How can a binder cover a patch of greasy side chains while also satisfying the charged groups around it? That is the problem posed by this site on a bacterial protein containing an extradiol ring-cleavage dioxygenase LigAB LigA subunit domain, whose helices present leucines and valines alongside arginines and aspartates.

Target sequence: MAAVTPESSAHYHFPPAAAYRLNRCLFALKSDDAFRARYVADPDGAMRALGLDEADQAALRGGDRDDLVARGAHPYLVFMADLRLRMDRGTTTFEYF

Starting nanobody (VHH) sequence: QVQLVESGGGLVQAGGSLRLSCAASGSTDSISNYGWYRQAPGKQRELVAAIYSNGGDKYGDFVKGRFTISRGNAKNTVYLQMNSLSVEDTAVYYCAAKAYISSFYYKTYWGQGTQVTVSS

Predicted structure:
């Protein structure tokens, strides 16, 4: 057992280890302009490059917030990644062709 | 469920003009933007022009004001007016449409391409 879970409040939880790659993908979608451009151009390739398994890829393809959170996605990351993708496609310019 | 059909390609003399058309059919309500790409033999596919739902547009640096992307009325048709063509513009030109499928998933649909050949 190499990890220690800090418990400074009753409601703080680390994401499950199985959800690490899913949360990395969501974090990159919100924070990394280059990764977001790759994802928009080829979402399946980008998901495979991060090592997402079939179930995580299917969850992202479906895009259901409750399903993603049930799989261990952090709700903040789901919200922010969705927001960034919406801003890229729906506001002024779409630069990821 | 989106099909794109390009037309208007062909052989043209250097300095001449061509107008490419792209007609979209199927589930076109989901399309967020259209673009034109080109690919010459031995080169990577490159953006020529894109047109967005807000009316904005973008051009590749090599275009230098020679090409204009535009949209037809409500017919889901996109045009590329190409003027002052040179032999370096010889390529297969592809229409592309990007469709929003869900919060985290997109599809890009591609036409079959139309050949543009510029002779000296």
């Amino acid at each position: 057992m190499a990890a220690v879970t800090p418990e400074s409040s009753a409601h703080y939880h680390f994401p499950p280890a199985a959800a690490y790659r899913l949360n990395r993908c969501l974090f990159a979608l919100k924070s990394d302009d280059a990764f977001r451009a790759r994802y928009v151009a080829d979402p399946d390739g980008a998901m495979r490059a991060l090592g997402l398994d079939e179930a995580d890829q299917a969850a992202l393809r479906g895009g259901d917030r409750d399903d993603l959170v049930a799989r261990g996605a952090h709700p903040y990351l789901v919200f922010m990644a969705d927001l960034r993708l919406r801003m890229d496609r729906g506001t002024t310019t779409f630069e990821y062709f | 469920q989106v099909q794109l059909v390009e037309s208007g390609g062909g052989l043209v003399q250097a300095g001449g003009s061509l107008r490419l058309s792209c007609a979209a059919s199927g589930s076109t309500d989901s399309i967020s933007n259209y673009g034109w790409y080109r690919q010459a033999p031995g080169k990577q596919r490159e953006l020529v022009a894109a047109i967005y739902s807000n009316g904005g547009d973008k051009y590749g640096d090599f275009v230098k004001g020679r090409f204009t992307i535009s949209r037809g009325n409500a017919k889901n048709t996109v045009y590329l007016q190409m003027n002052s063509l040179s032999v370096e513009d010889t390529a297969v030109y592809y229409c592309a449409a990007k469709a929003y499928i869900s919060s985290f998933y997109y599809k890009t649909y591609w036409g079959q391409g139309t050949q543009v050949t510029v002779s000296s």

Every structure and binding outcome here comes from computation, with no experiment behind it. Residues are numbered sequentially along each chain, not by an antibody scheme. Each variant is made from, and compared with, the baseline, meaning the best design so far.

Problem: What does valine in place of Asn54, in the binder's CDR2, do?

Solution: The variant ranks about the same, so the baseline stands. Asparagine touches target Thr92 and hydrogen-bonds to its backbone, whereas valine rests against target Thr91. One modest contact appears to replace another.

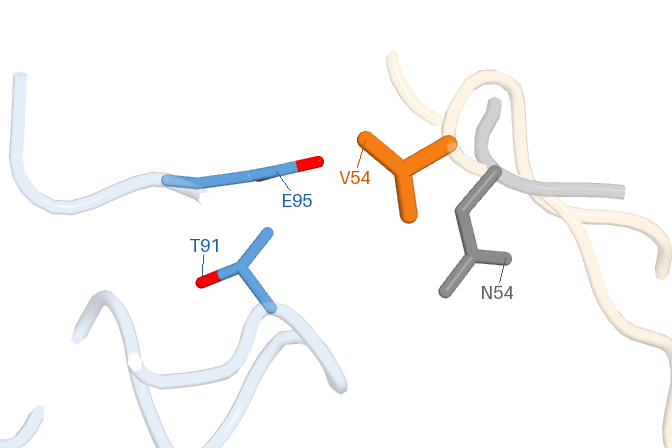
Valine in place of Asn54 near target Thr91 and Glu95, with the old binder laid onto the new pose, the old side chain gray, the new one orange and target residues blue. Dashes in these pictures mark polar contacts in a single prediction; a bond that most other predictions lack is treated as absent in the text.

Problem: How does histidine in place of Ser102, in CDR3, fare?

Solution: It scores below the baseline. Serine hydrogen-bonds to the backbone of target Arg61, and with histidine the model finds no reliable placement. A ring may be unable to reproduce the short reach of a hydroxyl.

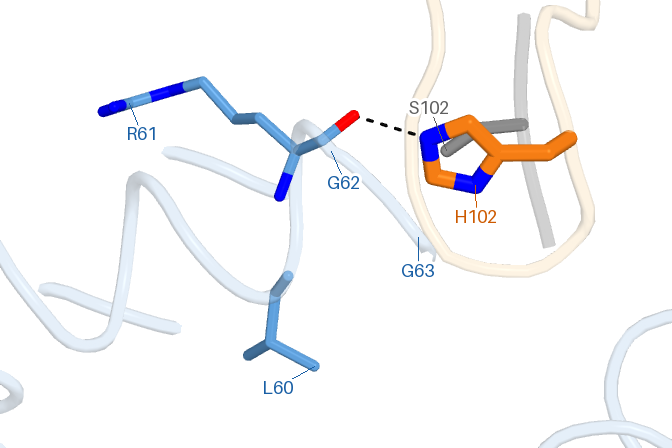
Histidine in place of Ser102, beside target Leu60, Arg61 and Gly62.

Problem: What about a long, flexible side chain, arginine in place of Ser102?

Solution: This is also a predicted loss. Serine's bond is given up and the pose becomes uncertain. Either bulk or a positive charge near target Arg61 could be responsible.

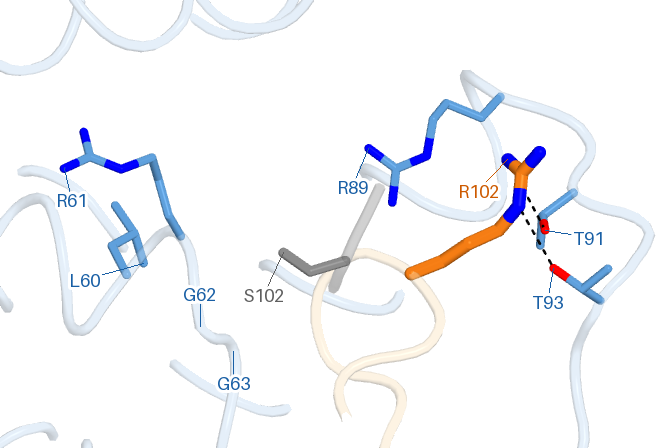
Arginine in place of Ser102, with target residues including Arg61, Gly62 and Arg89.

Problem: And tryptophan in place of Ser102?

Solution: It ranks worse, again without a dependable pose. Since tryptophan is uncharged, the simplest inference for all three replacements is that the backbone of target Arg61 suits a small hydrogen-bonding partner. The binder keeps Ser102.

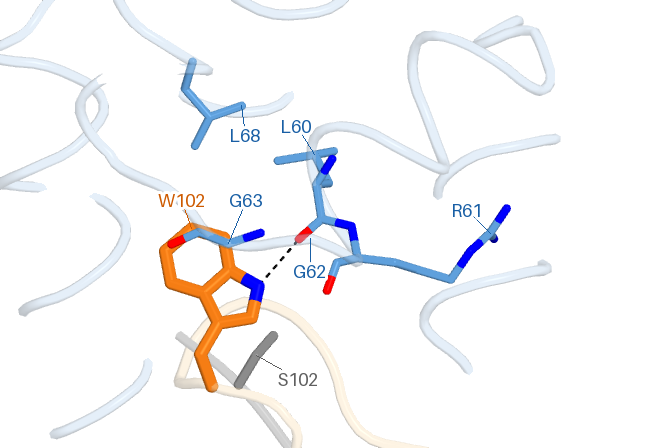
Tryptophan in place of Ser102, near target Arg61, Gly62 and Leu68.

Problem: What follows from glutamine in place of Ala96, at the base of CDR3?

Solution: The variant is less likely to bind, by the model. Alanine has no consistent contact with the target and the new complex is poorly defined, so contacts do not explain the result. Alanine stays.

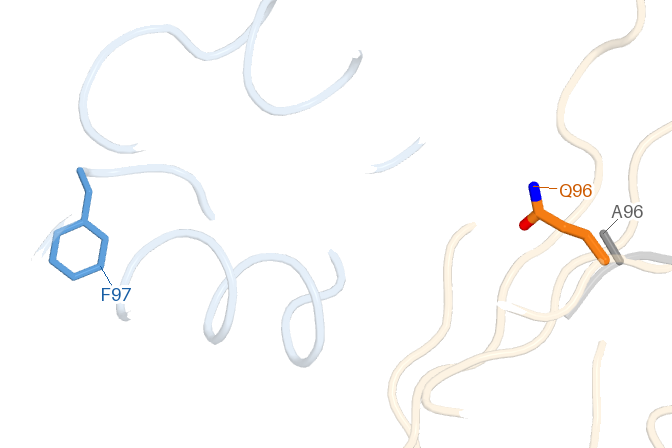
Glutamine in place of Ala96, shown with target Phe97.

Problem: How does leucine in place of Lys98, also in CDR3, compare?

Solution: It brings a predicted gain, and Leu98 joins the baseline. Lysine lies against target Val40 and hydrogen-bonds to its backbone. Leucine gives up that bond, keeps the Val40 contact and adds target Tyr96. These neighbors probably suit a hydrocarbon better than a charged amine, which is costly to remove from water.

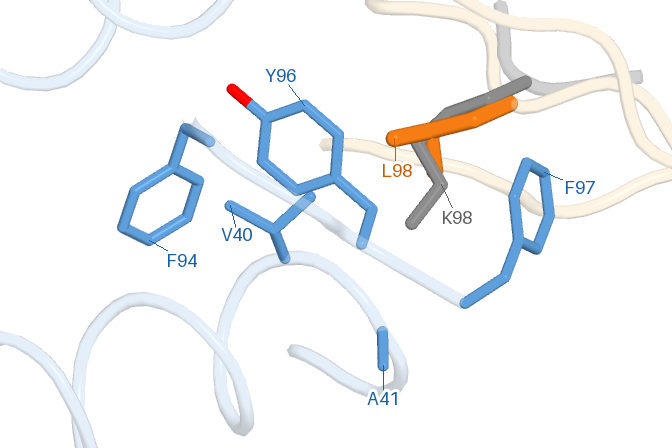
Leucine in place of Lys98, among target Val40, Tyr96 and Phe97.

Problem: Does valine in place of Thr108, late in CDR3, change the ranking?

Solution: It ranks worse and is dropped. Threonine only grazes target Ala41 and Phe97, and valine grazes Ala41 alone. The two side chains are similar in shape, so the hydroxyl may matter, but such faint contacts explain little.

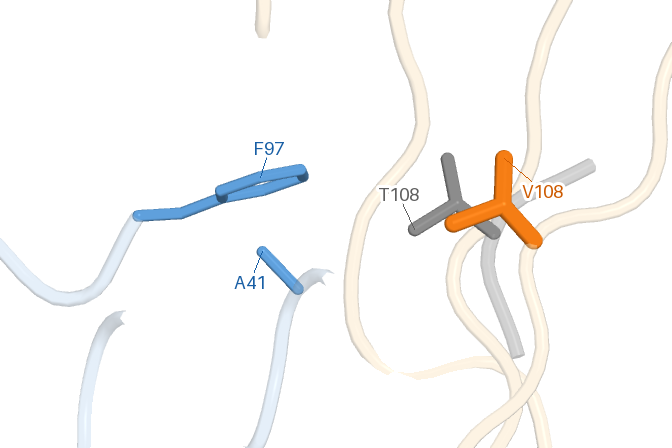
Valine in place of Thr108, near target Ala41 and Phe97.

Problem: What happens with leucine in place of Phe104 and lysine in place of Tyr105, both in CDR3?

Solution: The predicted loss is large. Binder Phe104 sits in a pocket formed by target Leu26, Leu60, Leu68, Val78, Ala81, Asp82 and Leu85, with its backbone bonded to target Tyr39. Binder Tyr105 lies across target Pro43, Asp44, Met47 and Arg61, hydrogen-bonding to Asp44. The variant cannot be placed with confidence. Leucine may underfill the pocket and lysine may repel Arg61, but their effects cannot be separated.

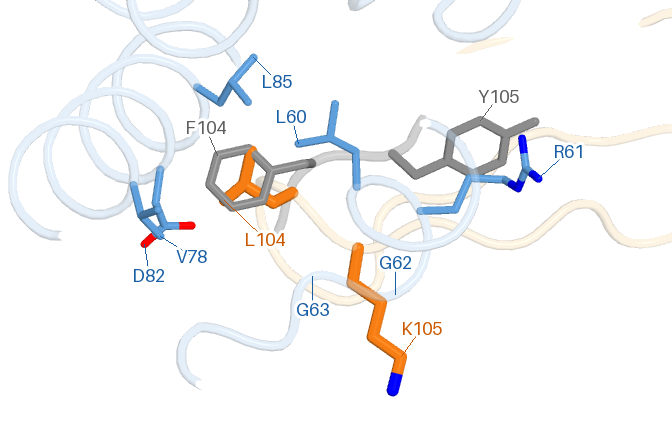
Leucine in place of Phe104 and lysine in place of Tyr105, with target Leu60, Arg61, Val78 and Leu85.

Problem: What does aspartate in place of Tyr105 do on its own?

Solution: It scores far below the baseline. No trustworthy pose emerges, but aspartate removes the ring and would plausibly put a negative charge beside target Asp44, the tyrosine's hydrogen-bond partner. Position 105 evidently matters even with binder Phe104 intact.

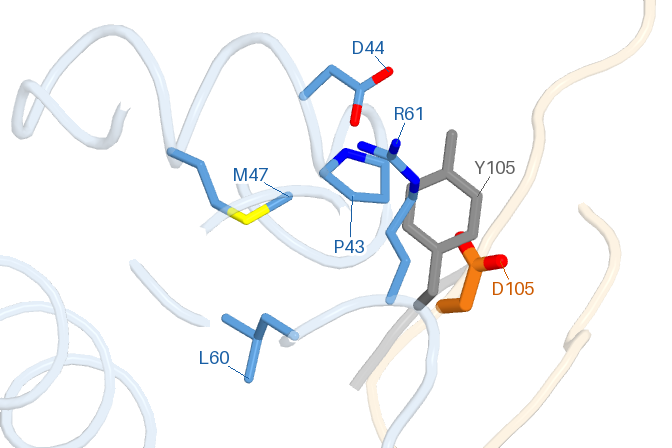
Aspartate in place of Tyr105, near target Pro43, Asp44 and Arg61.

Problem: How does the complex respond to proline in place of Tyr106, the next CDR3 residue?

Solution: The mutation is predicted to stabilize the complex and is carried forward. In the baseline, tyrosine contacts target Val40, Leu85 and Arg89, with a hydrogen bond to Arg89. Proline instead nestles against target Tyr39, Val40 and Pro43. The pose shifts: binder Asn54 gains a hydrogen bond to the backbone of target Gly90, and binder Tyr105 leaves target Met47. Proline may help by stiffening the loop, by fitting this surface or by permitting the new orientation.

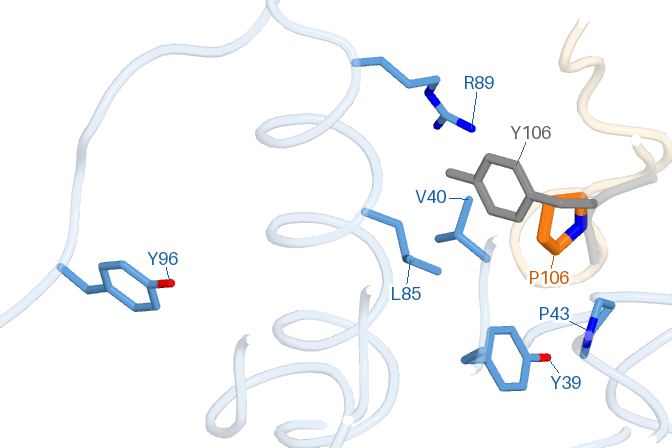
Proline in place of Tyr106, with target Tyr39, Val40, Pro43 and Arg89.

Problem: What comes of aspartate in place of Tyr52, in CDR2, together with tryptophan in place of Tyr100, in CDR3?

Solution: The pair scores above the baseline, and both mutations are kept. Binder Tyr52 by now only brushes target Arg89, while aspartate settles against target Gly90 and Thr91. Tryptophan retains the contact of Tyr100 with Arg89 and extends to target Leu85, as its broader ring might allow.

Elsewhere, binder Asn33 meets target Phe94, and binder Tyr37 bonds to the Phe94 backbone and touches target Phe97, although binder Asn54 loses its hold on Gly90. The benefit may be spread over this rearrangement, and neither mutation can be credited alone.

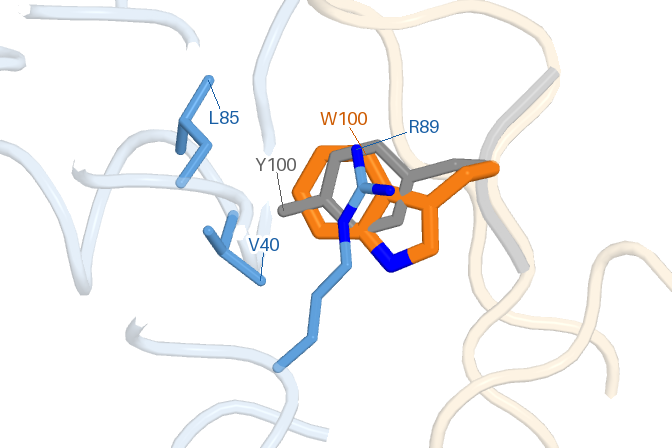
Tryptophan in place of Tyr100, near target Val40, Leu85 and Arg89.

Problem: Where does a variant land with tyrosine in place of Ser32, in CDR1, and phenylalanine in place of Tyr105?

Solution: It ranks far worse. Binder residue 32 touches target Arg89 either way. Phenylalanine still meets target Pro43 and Arg61 but loses both the contact and the hydrogen bond with Asp44, while binder Phe104 picks up target Leu29. The missing hydroxyl is a reasonable suspect, though extra bulk at position 32 may contribute.

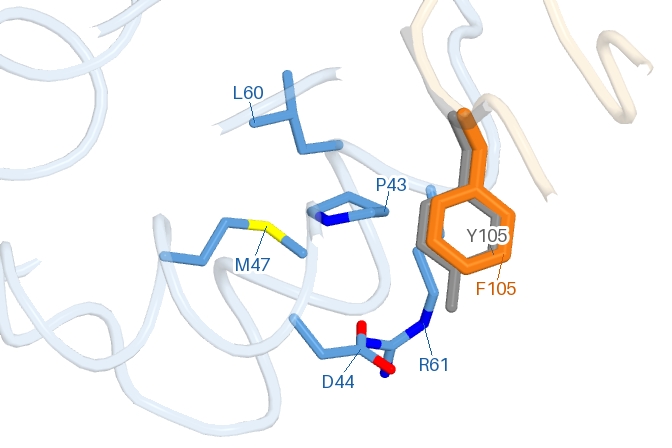
Phenylalanine in place of Tyr105, beside target Pro43, Asp44 and Arg61.

Problem: What is the effect of leucine in place of Gly35, in CDR1, combined with arginine in place of Ser102?

Solution: Together they are predicted to destabilize the complex greatly. Glycine scarcely reaches target Phe94, whereas leucine contacts target Phe97. Arginine leans on target Gly62 and lacks serine's bond to the Arg61 backbone. Binder Asn33 loses its contact with Phe94, binder Tyr37 its bond to that residue's backbone, and binder Lys58 its salt bridge with target Glu95. Arginine was unfavorable alone on an earlier baseline, and leucine may add crowding, but its share is unknown.

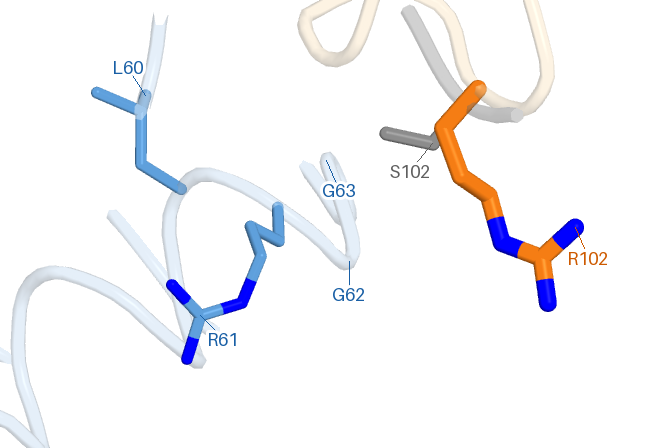
Arginine in place of Ser102, beside target Arg61, Gly62 and Gly63.

Problem: How does valine in place of Pro106 perform?

Solution: By the model, it is less likely to bind, so proline remains. Valine keeps target Val40 but loses Tyr39 and Pro43. Being small and nonpolar seems insufficient, which points to the shape or backbone restraint of proline's ring.

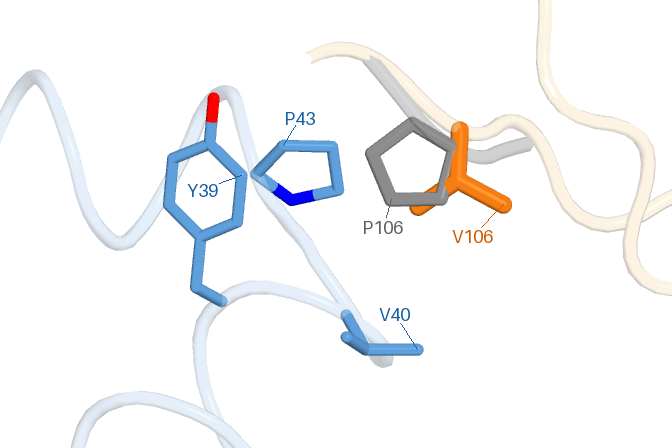
Valine in place of Pro106, with target Tyr39, Val40 and Pro43.

Problem: What does the model make of arginine in place of Tyr105?

Solution: It predicts a loss. Arginine touches target Arg61, bringing two positive charges close, and gives up target Pro43 and the bond to Asp44. No salt bridge with Asp44 appears, and a new contact between binder Phe104 and target Leu29 does not compensate.

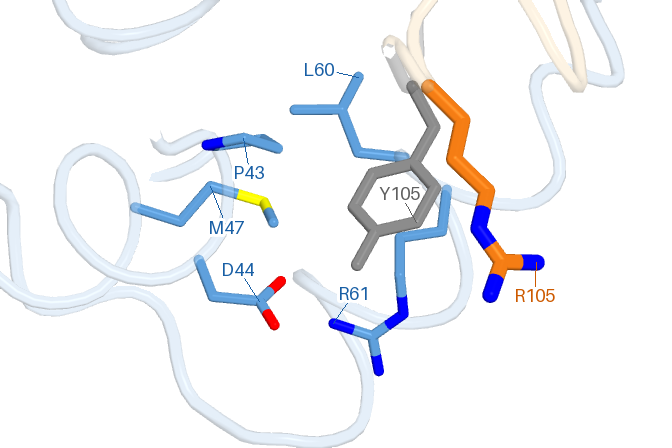
Arginine in place of Tyr105, near target Pro43, Asp44 and Arg61.

Problem: And a neutral polar residue, glutamine in place of Tyr105?

Solution: This variant scores below the baseline. Of the tyrosine's partners, glutamine retains only target Arg61, and binder Phe104 trades target Leu68 for Leu29. Charge alone therefore cannot explain the losses at position 105, which seems to need a ring and a hydroxyl together.

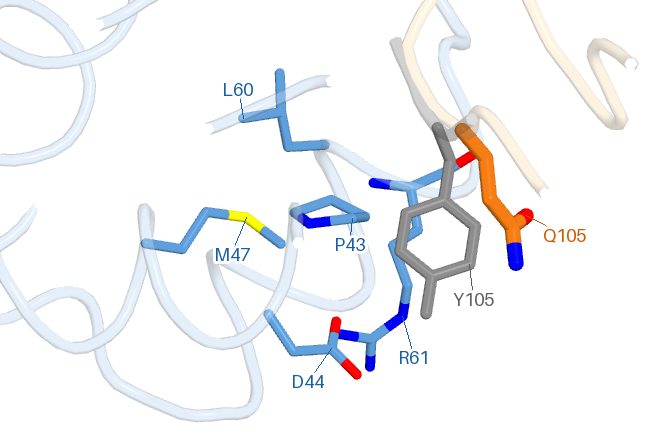
Glutamine in place of Tyr105, near target Pro43, Asp44 and Arg61.

The best design overall ranks far better than the start and has a confidently predicted interface. It carries aspartate in place of Tyr52, leucine in place of Lys98, tryptophan in place of Tyr100 and proline in place of Tyr106.

Final sequence: QVQLVESGGGLVQAGGSLRLSCAASGSTDSISNYGWYRQAPGKQRELVAAIDSNGGDKYGDFVKGRFTISRGNAKNTVYLQMNSLSVEDTAVYYCAALAWISSFYPKTYWGQGTQVTVSS

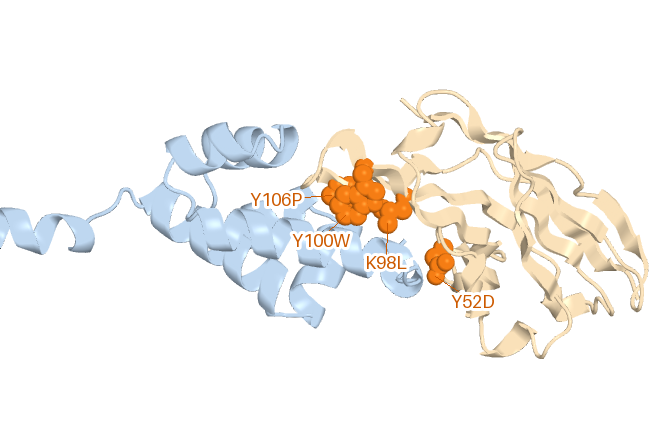
The whole final complex, with the target pale blue, the binder pale orange and the side chains that differ from the start as orange spheres.

For this target, the predictions favor an interface centered on the binder's CDR3. Phe104 fills the largely hydrophobic pocket, Tyr105 offers a ring and a hydroxyl for target Asp44, and small Ser102 bonds to the backbone of target Arg61. They also favor nonpolar Leu98 and rigid Pro106 against target Val40 and, as a pair, Trp100 over target Leu85 and Arg89 with short Asp52 beside target Gly90 and Thr91. Binder Asn33, Tyr37 and Lys58 add modelled support along the target's tail, from Phe94 to Phe97.

The predictions disfavor bulk at binder position 102, glutamine at 96, valine at 106 or 108, and replacements for Tyr105 that lose its hydrogen bond, with aspartate the most costly single mutation there.